The target is the UPF0102 protein D5S17_23030 from Pseudonocardiaceae: MTTTATAELGTAGEQLATDHLTGHGMVILARNWRGRNGELDVIATDGDQLIVCEVKTRRAATVALPEDAVDDAKARRIRTLAQEWLDSHGLNACAVRYDIIAIIWPPDGTPQLRHIEEAF

The starting binder is a 93-residue minibinder: MTTEEKFEKLAELEERMKELLEEIEALAESKEKGEEIPEEIRKLKEELFEVMREFNSIYEEIYESNPQYVEELEPHIITYASLLLKSPQIIKR

This is the structural model for those sequences.
């Protein structure tokens, strides 16, 4: 199917990201988890630690590198939200890894995925 | 596998996860504080994660094809994942 509206692209990108994570042996714990001051895209585990994964999906672009990063302010928000999730489940001592999955999904429908482990 | 067979398998896997957690808790309760975690507990935790992976795989198939049948399965997997992650670092990748 061809690329659709922005919201549908984000949903398709998130599905591609979760398929990637499960294909690498992870278990998905939550998608689009809403905390007090934002939401986390994907929360997963490899059995030893929590993996909090930010998913960035966009149509083909000429320069992708700056948008693959999470700036310091967003990184702080994500860490705060992750601690909120951990607190809600009694997991105060659980290790957390923060990843980025960057997806470029051009209009021709062939997505390209980069998984950046420990991105921040 | 039919959708009904997938739901039946999920129920079997959830029961297996419950059994594994009960065994882990029983063995852990019999241990003195500070003792090294027994190989039996390590093996049970590894099996628990494999069962969780199988559960998650089938859940994802149902979610993709028949989202109307997916109700509260995520709360169950989070419960087992939370208990697994609270334990000492005895599970190896």
């Amino acid at each position: 199917m061809t690329t659709t509206a922005t919201a549908e692209l984000g949903t398709a990108g998130e599905q591609l990201a979760t398929d990637h994570l499960t294909g690498h042996g992870m278990v998905i714990l939550a998608r689009n988890w809403r905390g007090r001051n934002g939401e986390l895209d994907v929360i997963a585990t490899d059995g030893d630690q929590l993996i909090v994964c930010e998913v960035k999906t966009r149509r083909a672009a000429t320069v992708a590198l700056p948008e693959d990063a999470v700036d310091d302010a967003k990184a702080r928000r994500i860490r705060t939200l992750a601690q909120e999730w951990l607190d809600s489940h009694g997991l105060n001592a659980c290790a957390v890894r923060y990843d980025i999955i960057a997806i470029i999904w051009p209009p021709d429908g062939t997505p390209q995925l980069r998984h950046i482990e420990e991105a921040f | 596998m039919t959708t009904e067979e997938k739901f039946e398998k999920l129920a079997e896997l959830e029961e297996r996860m419950k059994e594994l957690l009960e065994e882990i808790e029983a063995l852990a309760e019999s241990k003195e504080k500070g003792e090294e975690i027994p190989e039996e507990i390590r093996k049970l935790k590894e099996e628990l994660f494999e069962v969780m992976r199988e559960f998650n795989s089938i859940y994802e198939e149902i979610y993709e094809s028949n989202p109307q049948y997916v109700e509260e399965l995520e709360p169950h997997i989070i419960t087992y994942a939370s208990l697994l992650l609270k334990s000492p670092q005895i599970i190896k990748r």

The site is a patch of target strands and loops with a helix alongside. From the binder's second helix, Phe49, Arg53 and Asn56 gather around the target's Val27, while Glu60 forms a salt bridge with the target's Arg31. The binder's third helix and the loop after it reach the target's Leu29, His89, Leu91 and the turn at Gly47. All structures and binding effects here are computed, and only experiments could confirm them.

When L21G is applied to the starting binder, binding is predicted to strengthen. Position 21 lies in the first helix, and neither leucine nor glycine keeps contact with the target. Elsewhere, the binder's Asn56 gains a hydrogen bond to the target's Ile28 backbone, and its Tyr63 and Glu64 meet the target's Arg31 and Gln15. Any benefit is presumably indirect, perhaps a resettling of the helices. This design becomes the current lead.

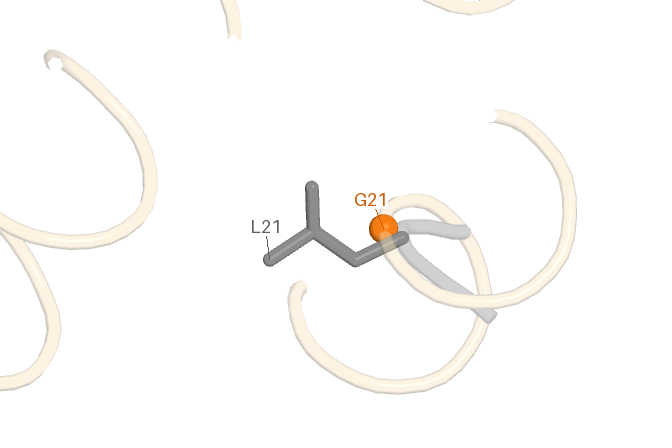
L21G, with no target residue near enough to draw; close-ups show old side chains in gray, new ones in orange and target residues in blue. Here and below, any dashes link polar atoms that lie close in one sampled model; the text goes by what most predictions agree on, which may be fewer bonds.

For E64R with L84Y, the computed verdict is detrimental. In the second helix, arginine replaces a like-charge encounter with the target's Asp19 by a salt bridge, but gives up contact with the target's Gln15. In the third, tyrosine hydrogen bonds to the backbone of the target's Gly47, which leucine only grazed. Both look attractive, so the contacts leave the decline unexplained.

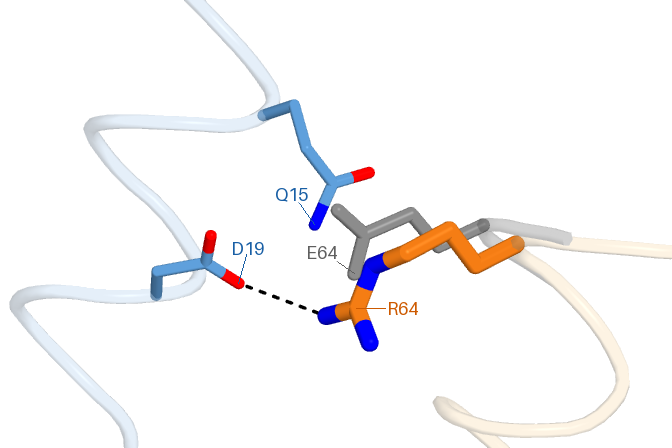
E64R beside the target's Gln15 and Asp19.

Carrying F49M and L84I, the binder is predicted to bind less well than the current lead. Methionine keeps phenylalanine's contacts with the target's Val27, Asp46 and Gly47 but misses Thr45, while isoleucine sits closer against Gly47. A flexible chain may cover this surface less well than a flat ring, though neither mutation is tested alone.

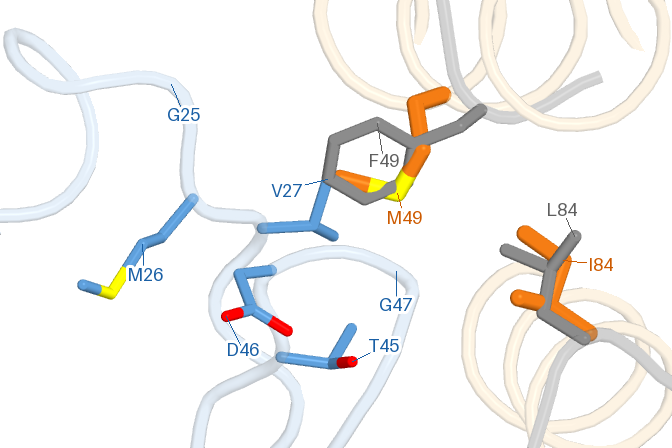
F49M and L84I with the target's Val27, Thr45, Asp46 and Gly47.

With I77L, the modelled binder appears to hold the target about as tightly as before. This third-helix isoleucine rests against the target's Val27, whereas leucine brushes Val27, Ile28 and Leu29. One firm hydrophobic contact seems to be traded for lighter ones, and the lead stays.

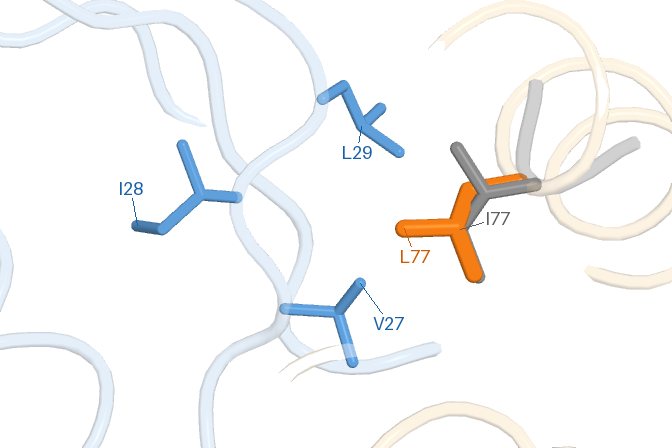
I77L with the target's Val27, Ile28 and Leu29.

When N56A, E60K, E74Q and L85M are applied together, predicted binding weakens sharply. The variant cannot be placed reliably on the target, so only the old contacts offer clues. Alanine cannot make asparagine's hydrogen bond to the target's Ile28, and lysine puts a positive charge where glutamate paired with the target's Arg31. Either could be costly, as could the loop changes near the target's Leu29 and Cys94.

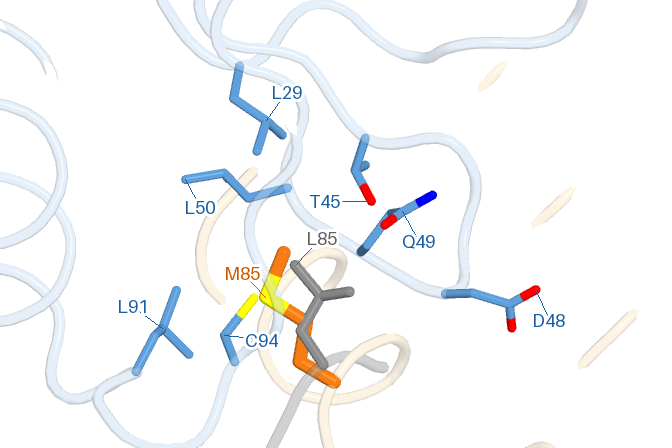
L85M among the target's Asp48, Gln49, Leu91 and Cys94.

The modelled verdict on R53L, E74F, L85Y and K92R is strongly detrimental. Leu53 adds contact with the target's Met26, Phe74 spreads across the target's Ile28 through Arg31, and Tyr85 hydrogen bonds to the target's Thr45 and Gln49 backbone. Position 92 stays clear. The binder's Ala81 loses the target's Leu29, and its Glu60 approaches the like-charged Asp19, but these hardly explain so large a drop.

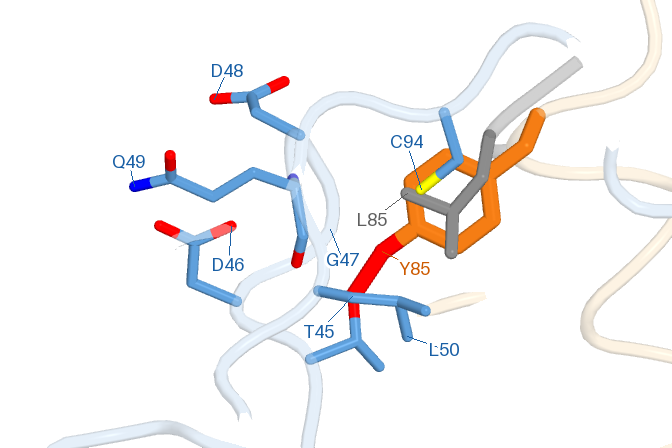
L85Y with the target's Thr45, Gly47, Gln49 and Cys94.

Carrying I78L and A81P, the binder is much impaired in predicted binding. Ile78 lies against the target's Trp85 and His89, while leucine only skims His89. Proline keeps alanine's contact with the target's Leu29 and adds Trp85, but it lacks the backbone hydrogen that a helix needs. Distortion of the third helix is plausible, especially as neighboring Ile77 loses the target's Val27.

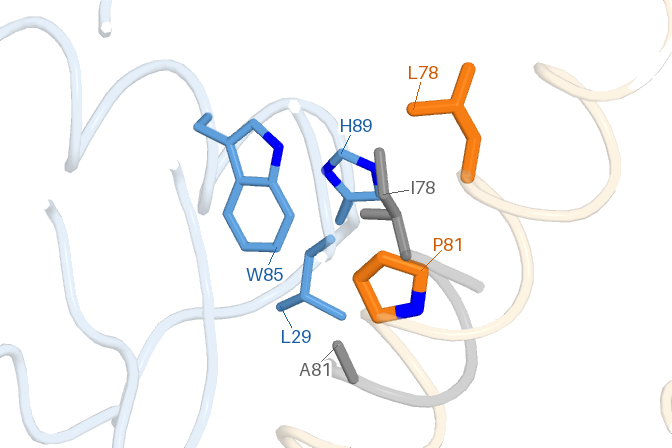
I78L and A81P near the target's Leu29, Trp85 and His89, with the old binder laid onto the new pose.

With R53A, A81R, L84P and R93N, the binder is expected to bind far less tightly. No trustworthy arrangement of the complex emerges. Alanine shortens a side chain that covered the target's Gly25 and Val27, Arg81 brings bulk and charge beside the target's Leu29, and proline may disrupt the third helix's end. Arg93 had only a faint contact with the target's Asp48. The effects cannot be separated.

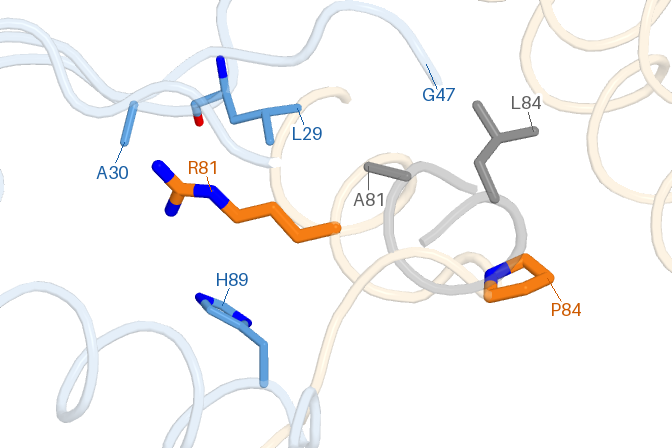
A81R and L84P near the target's Leu29, Ala30, Gly47 and His89, with the variant laid onto the earlier design's pose.

When L84N and K92E are applied, the interaction should weaken, according to the prediction. Asparagine grazes the target's Gly47 just as leucine does, and position 92, in the tail, has no lasting contact in either form. The contacts offer no explanation, though asparagine is less suited to a helix.

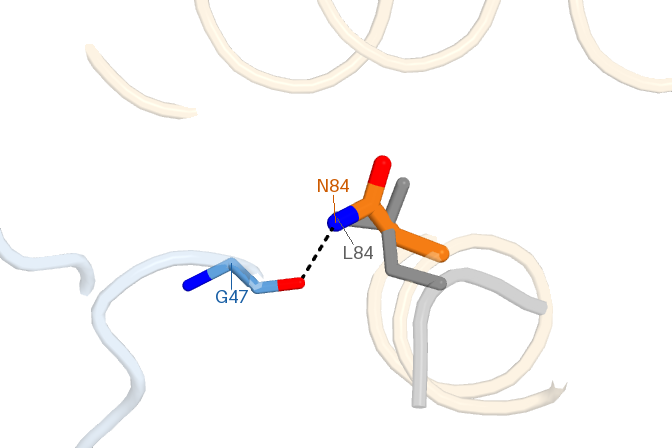
L84N beside the target's Gly47.

For R53Q with V70P, the computed verdict is beneficial. Where arginine simply leaned on the target's Gly25, glutamine hydrogen bonds to its backbone and still meets Val27. Position 70, in the loop between the second and third helices, makes no steady contact as valine or proline, but its neighbors engage. The binder's Glu71 pairs backbone to backbone with the target's Arg31, and its Glu72 reaches the target's Ala30 and Trp33, while its Tyr63 and Ile77 lose contacts. Proline may stiffen the loop into a shape that fits the target's strand, although the credit cannot be divided. Both mutations enter the current lead.

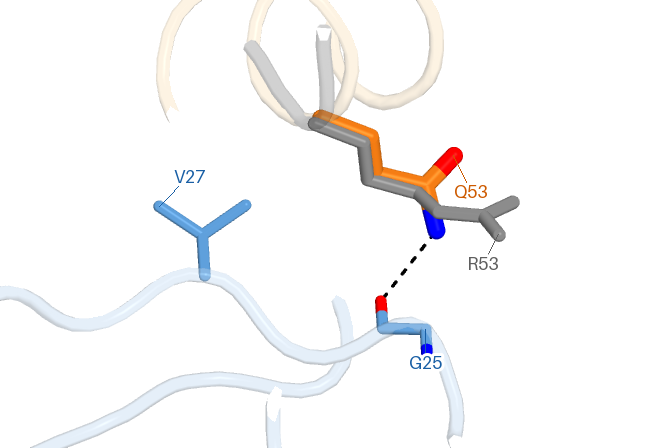
R53Q with the target's Gly25 and Val27.

Carrying I78V, the binder falls behind the current lead in predicted binding. Valine keeps isoleucine's contacts with the target's Trp85 and His89 and adds Leu29. However, the binder repositions, and its Glu71 and Glu72 lose their new links to the target's Arg31, Ala30 and Trp33. The shorter side chain may seat the helix in a way that pulls the loop off.

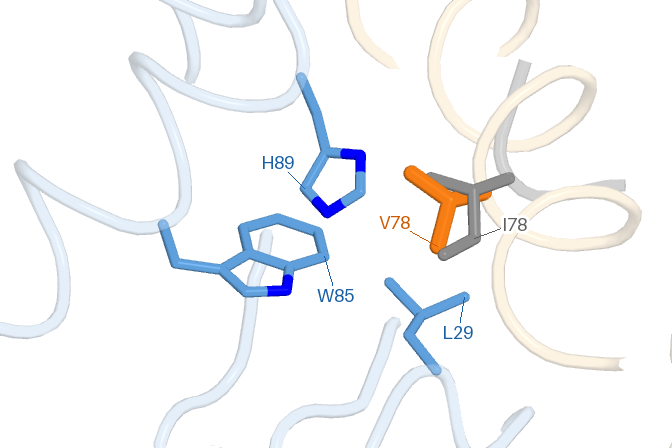
I78V with the target's Leu29, Trp85 and His89.

With K45R, I62L, Y69K and L85F, the modelled binder appears to bind more tightly. Just past the third helix, leucine touched the target's Asp48, Gln49 and Cys94; phenylalanine nestles among Thr45, Gln49, Leu50, Leu91 and Cys94, a largely hydrophobic pocket suited to a ring. In the second helix, Arg45 skims the target's Gly47 and position 62 stays out of contact. Lys69 gives up tyrosine's contact with the target's Arg31. Phe85 is the likeliest contributor, though it is not isolated, and all four mutations join the lead.

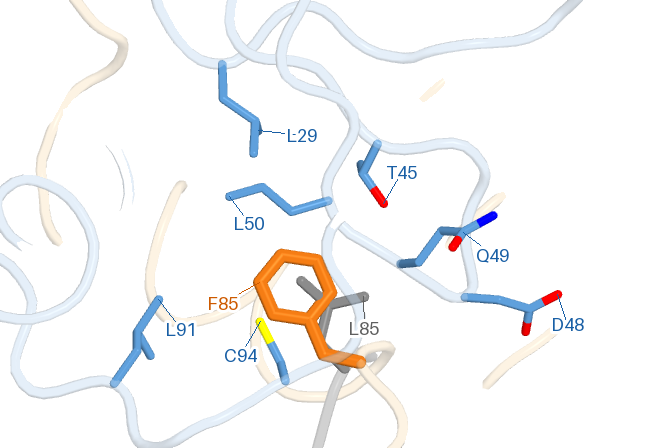
L85F among the target's Thr45, Gln49, Leu50, Leu91 and Cys94.

When L73I and I78V are applied, predicted binding drops steeply. The loop's Leu73 both rests against the target's Leu29 and hydrogen bonds with it through the backbone, while isoleucine does neither. Val78 again adds Leu29, the binder again moves, and its Glu71 and Glu72 let go of the target's Arg31, Ala30 and Trp85. Isoleucine branches close to the backbone, which may suit this loop poorly and compound the cost of valine.

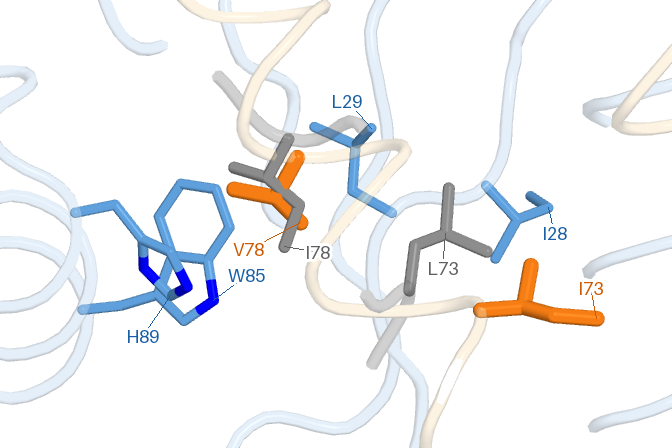
L73I and I78V with the target's Ile28, Leu29, Trp85 and His89.

On the current lead, the computed verdict for I77L is detrimental. Ile77 no longer has a steady contact, and leucine restores one with the target's Val27. But the binder sits differently, losing the same Glu71 and Glu72 links. This mutation was roughly neutral before the loop engaged, suggesting that its cost comes from disturbing that arrangement.

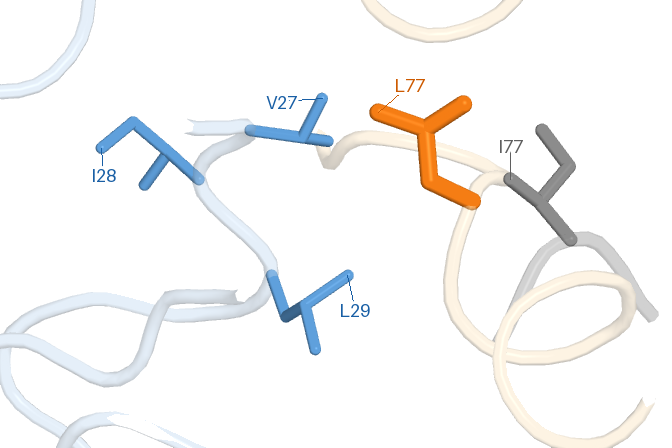
I77L beside the target's Val27, Ile28 and Leu29.

Carrying S57R and I77L, the binder is predicted to bind more weakly than the lead. Position 57, in the second helix, stays off the target as serine or arginine. Leu77 reaches the target's Val27, with the same sort of displacement and the same loop losses as it produces alone, so arginine offers no evident rescue.

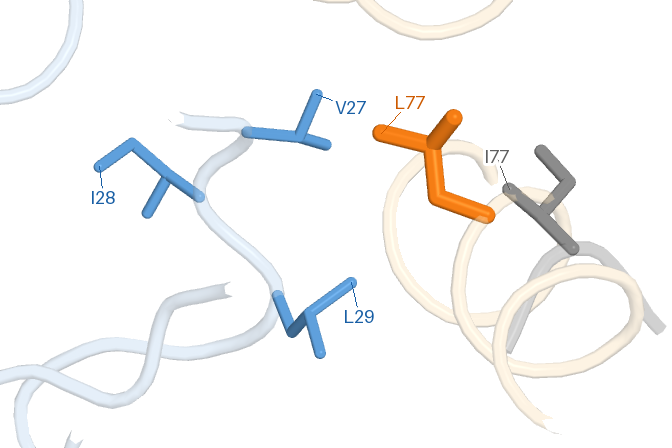
I77L, from the design with S57R, near the target's Val27, Ile28 and Leu29.

With E29A and P67G, the modelled binder appears to bind much less tightly. Neither position, in the first helix and the loop respectively, contacts the target before or after, and the interface even gains a little contact elsewhere. Glycine in place of proline might loosen the loop ahead of Glu71, but the contacts do not account for the result.

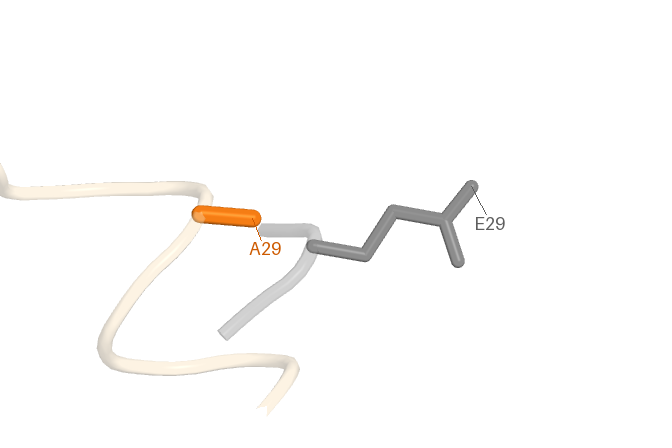
E29A, with no target residue near enough to draw.

When E71L is applied, binding is expected to weaken greatly. Glutamate pairs with the backbone of the target's Arg31, lies against Asn32 and Trp33, and engages Arg34 through both a salt bridge and a backbone hydrogen bond. Leucine keeps none of this. The binder moves, and its Glu72 loses the target's Ala30, Trp85 and His89. This single mutation suggests that the acidic side chain helps pin the whole loop in place.

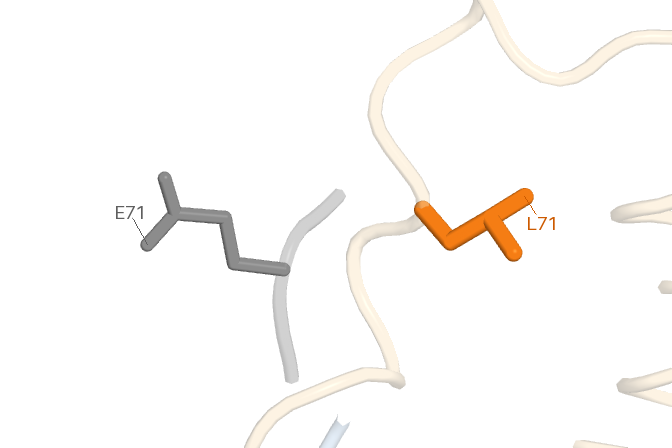
E71L, with the old binder laid onto the new pose and no target residue near enough to draw.

For I78T, K86R, Q89E and R93Q, the predicted verdict is strongly detrimental. Threonine still meets the target's Trp85 and His89, though it is smaller and more polar than isoleucine. Lys86 holds the target's Asp48 through a salt bridge and a backbone hydrogen bond, and arginine loses both despite its matching charge. The binder's positions 89 and 93 remain out of contact. The binder also shifts and its Glu71 and Glu72 links break, so several causes are possible.

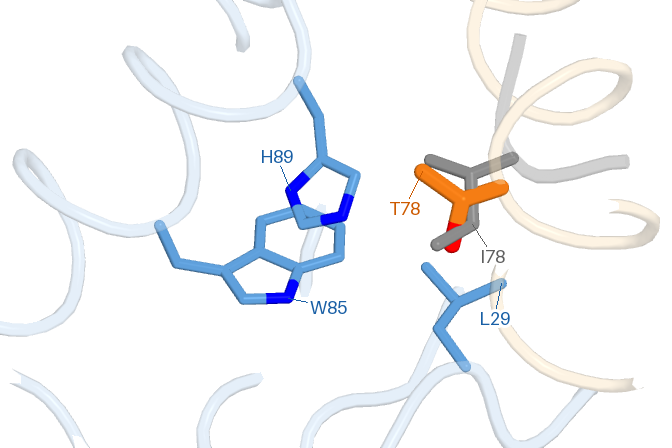
I78T with the target's Leu29, Trp85 and His89.

The best design overall carries L21G, K45R, R53Q, I62L, Y69K, V70P and L85F. It has a confidently modelled interface and is predicted to bind far better than the start: MTTEEKFEKLAELEERMKELGEEIEALAESKEKGEEIPEEIRKLREELFEVMQEFNSIYEELYESNPQKPEELEPHIITYASLLFKSPQIIKR

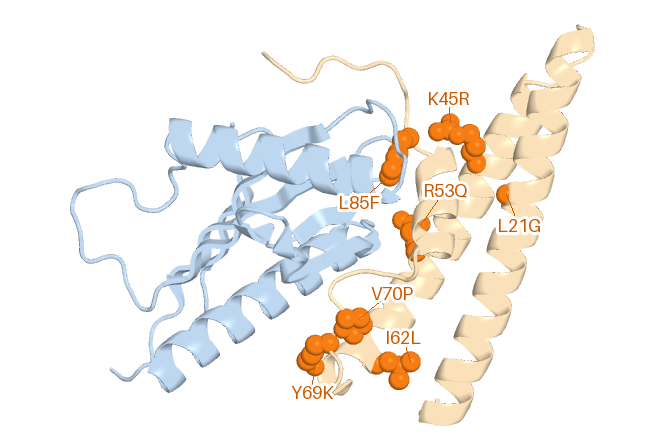
The final complex, with the target pale blue, the binder pale orange and side chains that differ from the start as orange spheres.

The predictions favor a binder that lays a loop along the target's strand from Leu29 to Arg34. Binder positions 71 and 73 supply the backbone pairing, with glutamate at 71 to meet the target's Arg34 and leucine at 73 against its Leu29. Between them, Glu72 hydrogen bonds to the target's Trp85 and His89, and prolines at 67 and 70 may hold the loop's shape.

On the second helix, the favored design has an aromatic Phe49 over the target's Val27, the amides Gln53 and Asn56 for exposed target backbone, and an acidic Glu60 opposite the target's Arg31. Farther along, it keeps hydrophobic isoleucines at 77 and 78, puts Phe85 in the pocket by the target's Leu50 and Leu91, and pairs Lys86 with the target's Asp48. Many of these preferences rest on combined mutations and remain tentative.

The predictions discourage a hydrophobic residue at 71, smaller side chains at 78 and, less certainly, prolines in the third helix or replacements for Leu84. Above all, they disfavor gaining a local contact at the price of pulling the binder's loop off the target's strand.